Q: What are the two sequences?

A: The target is the large ribosomal subunit protein uL23 from Nitrososphaeria: MSKEIDDNIHSIILRPYITEKTFNLIEKENKLTFIVADSASKKDVSEAIKTMYEGNVKEVNIFRTIQGKKAIIRFVKDDEARQLATRLGLV

The starting design is a 92-residue minibinder: SRIFEDILLMFEDLFRNFLKLLDGGSFFSDDDDDDLTEDFIDDLEFGIDDFLDYVREVLQSAGFSPEEREEISYFRRMARYFKRVLRLLKRR

Q: Where do they meet?

A: The site spans the target's strand residues K31, E59, N61, F63, R64, K70, I72 and R74, helical residues K21, T22 and E29, and loop residues T65 and I66. The binder presents its first two helices to it. Every structure and outcome here comes from computation, and none is measured. Each step is compared with the baseline, the best design up to that point.

Q: Does D35E favour or disfavour binding?

A: It is predicted to do neither, so the baseline stands. The binder's D35, in a loop, only grazes target K58 and E59. Glutamate keeps the charge but finds no lasting partner.

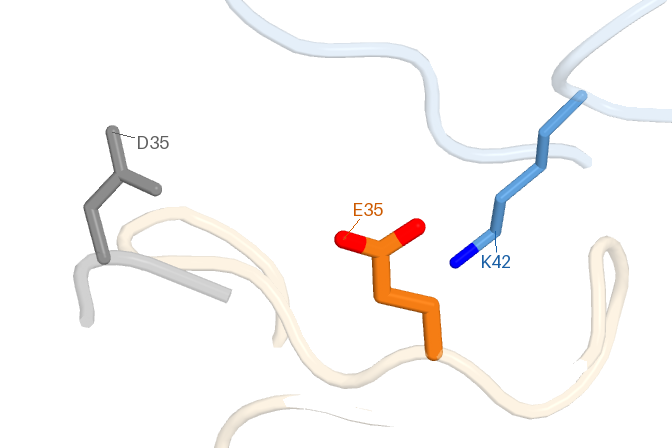
D35E near target K42, with the old side chain gray, the new one orange and target residues blue. Here and below, any dashes link polar atoms that lie close in one sampled model; some don't hold up in repeat predictions, and the text doesn't count them.

Q: Do D43E and Y54H together sacrifice binding strength?

A: Yes, predicted strength falls, and both are dropped. In the binder's second helix, D43 forms a salt bridge with target K31, hydrogen-bonds to N61 and nestles against F63 and I72. The binder's Y54 rests on target I66. The variant cannot be placed reliably, and either mutation could be responsible.

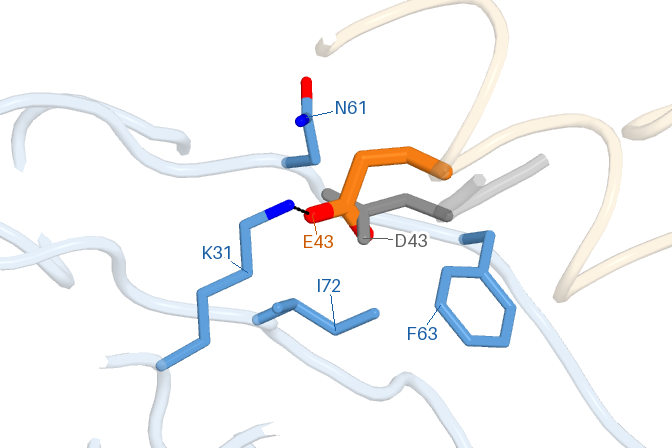
D43E with target K31, N61, F63 and I72.

Q: Would a D6E variant lose grip?

A: No, its modelled grip stays about the same, and D6 remains. Neither acid at this position in the binder's first helix makes lasting contact with the target.

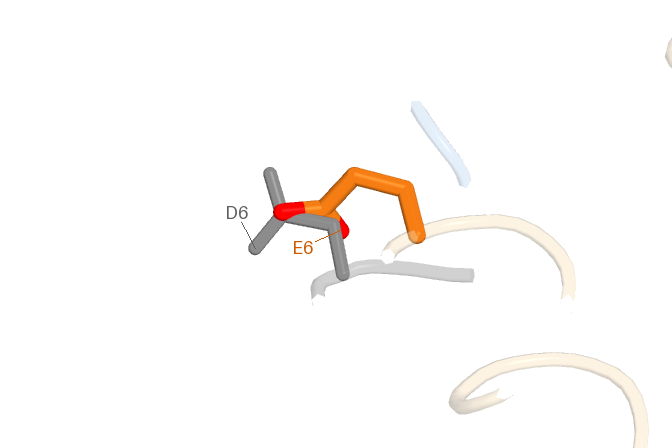
D6E, with no target residue near enough to draw.

Q: Would D43F hurt the binder's grip?

A: Yes, it is expected to weaken binding and is set aside. No dependable bound structure emerges. A ring might seem suited to target F63 and I72, but it is bulky and cannot replace aspartate's bonds to target K31 and N61.

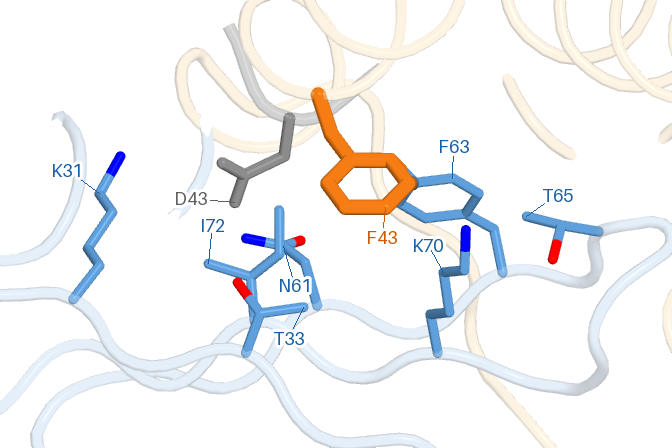
D43F with nearby target residues, including K31, N61, F63 and I72.

Q: Suppose someone swapped in M10T and T37N. Would that be an upgrade?

A: Yes, a predicted upgrade, and both enter the baseline. In the binder's loop, T37 has no regular partner, whereas N37 hydrogen-bonds to target E59, N61 and the backbone of V60. In the first helix, M10 lies against target R64 and T65, which the smaller threonine only brushes. Binder D33 also gains contact with target S41 and K42, and binder E38 pairs with target K58. The loop's new bonds are a plausible cause, but neither mutation is tested alone.

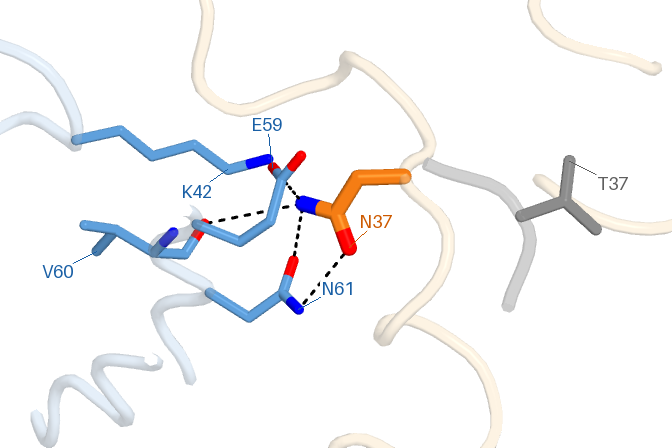
T37N with target K42, E59, V60 and N61.

Q: If D43F were adopted on this baseline, would it be worth keeping?

A: No, predicted binding declines sharply. Again the complex is too uncertain to read. The added loop contacts apparently cannot make up for losing aspartate's links to target K31 and N61.

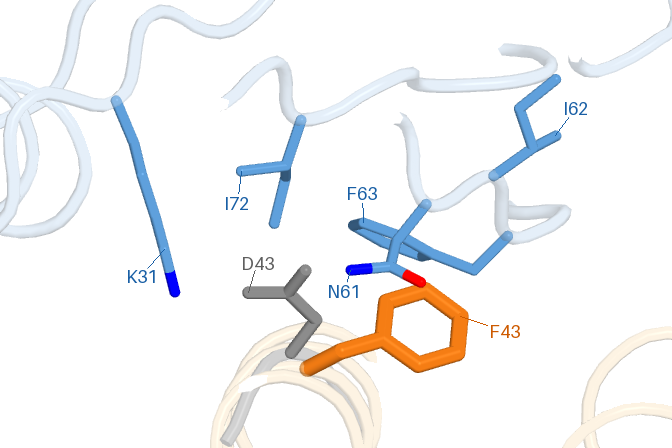
D43F with target K31, N61, I62, F63 and I72.

Q: Does F46K favour or disfavour binding?

A: It strongly disfavours binding in the prediction, so F46 stays. This ring on the binder's second helix lies against target K21, T22, L25 and I72, and with lysine no trustworthy arrangement is found. The mutation probably removes useful nonpolar surface while bringing a positive charge near target K21.

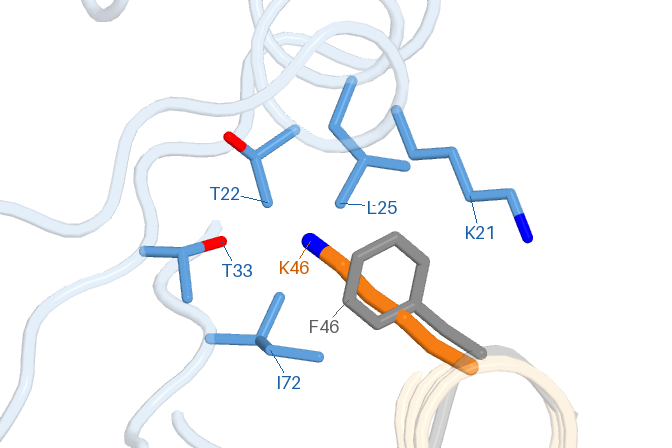
F46K with target K21, T22, L25, T33 and I72.

Q: Do N37D and D50N sacrifice strength?

A: Yes, a great deal of predicted strength is lost, and neither is kept. The variant has no reliable placement. N37D takes away a hydrogen-bond donor and puts an acid near target E59, while D50N neutralises the second-helix residue that forms a salt bridge with target K70. Either or both could explain the loss.

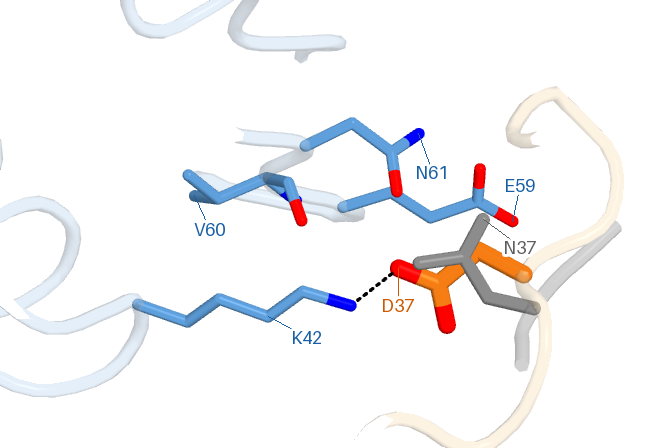
N37D with target K42, E59, V60 and N61.

Q: Would a D49E variant lose grip?

A: No, its computed grip holds, and the baseline is unchanged. From the binder's second helix, both acids merely skim target K21, so the extra length adds no firm contact.

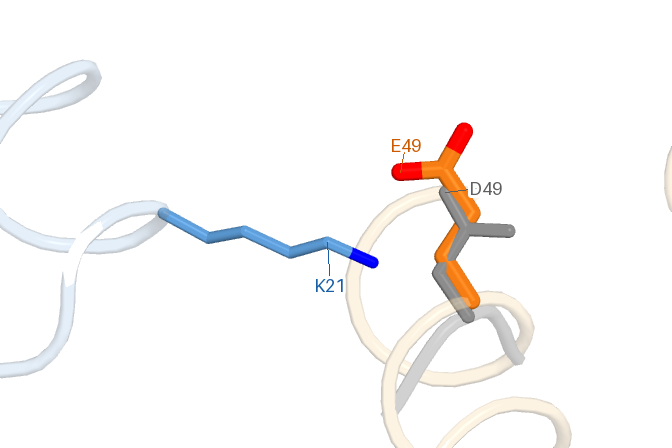
D49E with target K21.

Q: Would D50E hurt the grip?

A: No, it is predicted to improve it, and E50 joins the baseline. Both acids form a salt bridge with target K70, so the contacts alone don't explain the gain. The longer side chain may reach the lysine more comfortably, and glutamate generally suits a helix better than aspartate does.

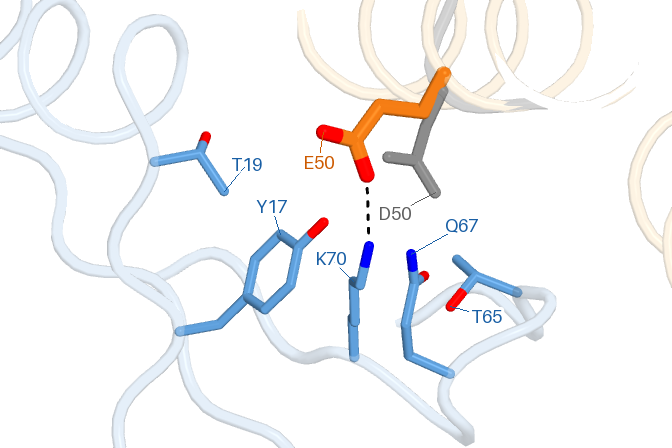
D50E with target Y17, T19, T65, Q67 and K70.

Q: Suppose someone swapped in D43E alone. Is that an upgrade?

A: No, it is a large predicted downgrade, and D43 stays. The model cannot settle on a convincing complex. Since the charge is unchanged, fit seems to matter: aspartate may be just short enough to bond to target K31 and N61 while tucked beside F63 and I72. This mutation could account for the earlier loss with Y54H, whose own effect remains unknown.

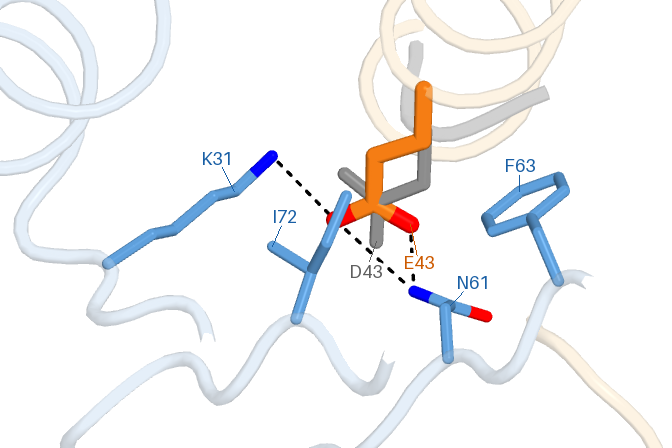
D43E with target K31, N61, F63 and I72.

Q: Would L9F be worth keeping?

A: Not especially; predicted binding barely changes, so L9 remains. Leucine in the binder's first helix makes only glancing contact with target R64, and the larger ring does no more.

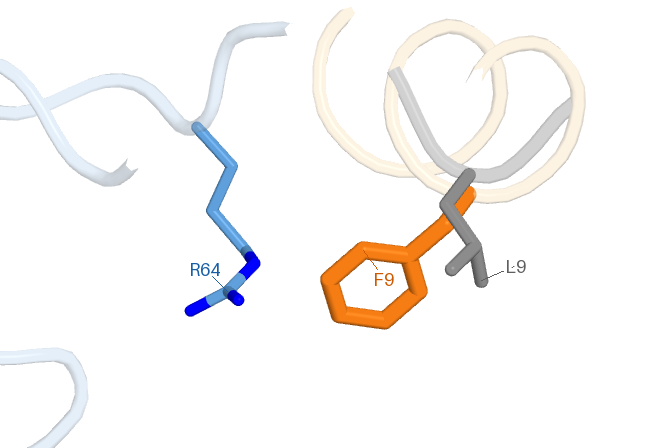
L9F with target R64.

Q: Do L9D and F40V favour or disfavour binding?

A: Together they are predicted to disfavour it strongly, and both are discarded. D9 loses leucine's light touch on target R64. In the binder's second helix, F40 leans on target F63, whereas V40 only grazes N61. Binder N17 also leaves target F63, and binder D33 leaves target S41 and K42. New contacts, binder F46 with target F63 and binder D49 with target K21, do not compensate. Losing the ring may unsettle the interface, but L9D could contribute too.

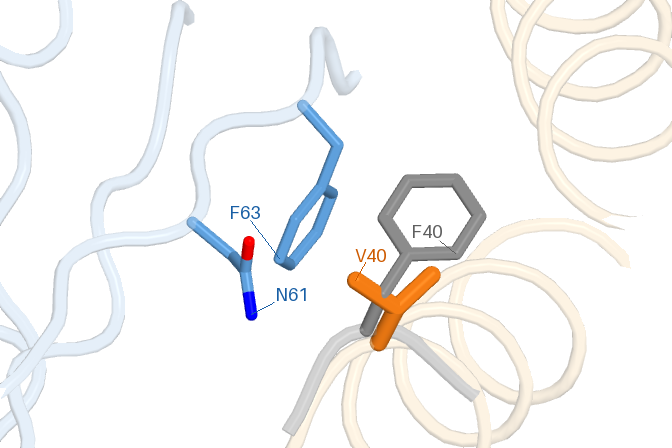
F40V with target N61 and F63.

Q: Does F40L sacrifice strength?

A: Yes, modelled strength drops, so F40 is retained. Leucine still meets target F63, but binder N37 loses its hydrogen bond to the backbone of target V60. Nonpolar contact alone seems insufficient here; the ring's size or shape may help position the neighbouring loop.

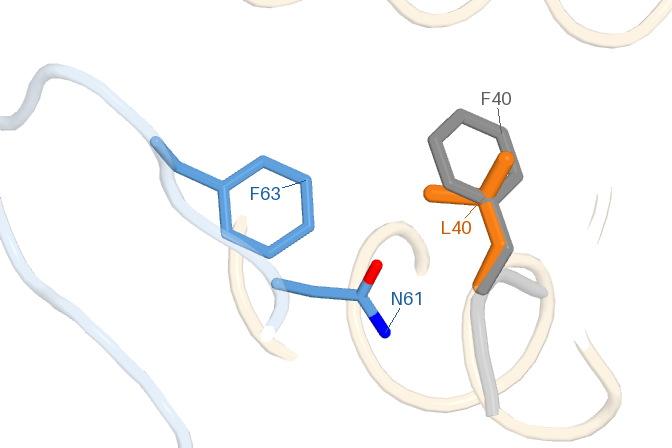
F40L with target N61 and F63.

Q: Would a D39S variant lose grip?

A: No, its predicted grip tightens, and S39 goes into the baseline. At the start of the binder's second helix, D39 forms salt bridges with target K31 and R74. Serine gives these up but hydrogen-bonds to target K31 and E59, and the binder's backbone at 38 and 39 also bonds to E59. Meanwhile, binder N37 loses its bond to E59, and binder E38 its bridge to target K58. A small, neutral side chain probably suits this patch of mixed charge, letting the acidic E59 approach the backbone.

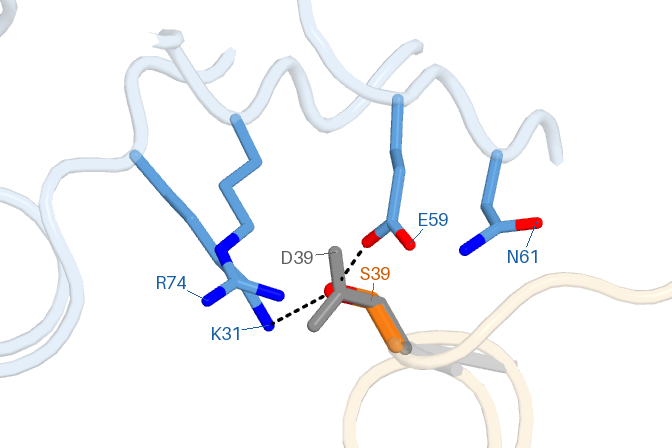
D39S with target K31, E59, N61 and R74.

Q: Would L14I hurt the grip?

A: No, it is expected to improve it, and I14 is carried forward. Neither side chain makes sustained contact with the target, but others along the binder's first helix gain some: D6 meets target I66, T10 hydrogen-bonds to the I66 backbone, and D13 meets target F63. The effect looks indirect, perhaps a shift in how the helix sits.

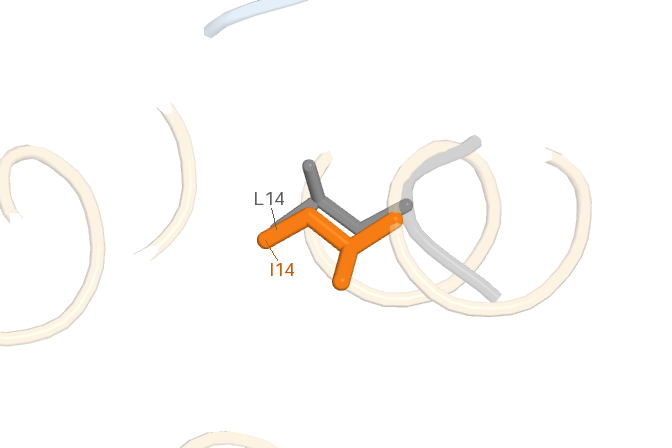
L14I, with no target residue within drawing range.

Q: Which design is best overall?

A: The one carrying M10T, L14I, T37N, D39S and D50E. It is predicted to bind far better than the start, with a confidently modelled interface: SRIFEDILLTFEDIFRNFLKLLDGGSFFSDDDDDDLNESFIDDLEFGIDEFLDYVREVLQSAGFSPEEREEISYFRRMARYFKRVLRLLKRR

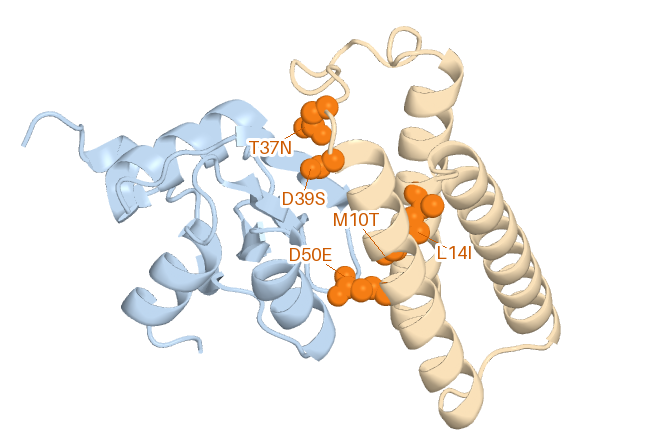
The final complex, with the target pale blue, the binder pale orange and the side chains that differ from the start as orange spheres.

Q: What does this target want from a binder?

A: The predictions favour a short acid at binder position 43, bonded to target K31 and N61, and phenylalanine at 46, against target K21, T22 and L25. They prefer glutamate at 50, facing target K70, and a small neutral hydrogen-bonder at 39, beside target K31 and E59. Asparagine at 37 fits the target's strand from E59 to N61, though its benefit is seen only alongside T10. Phenylalanine is preferred at 40, even though it has no steady target contact in the final model. Isoleucine at 14 seems to help the first helix settle along the target from F63 to I66.

The predictions argue against lengthening or replacing the acid at binder position 43, putting lysine at 46, shrinking the ring at 40, or combining an acid at 37 with a neutral residue at 50. Conservative swaps at 6, 9, 35 and 49 offer little.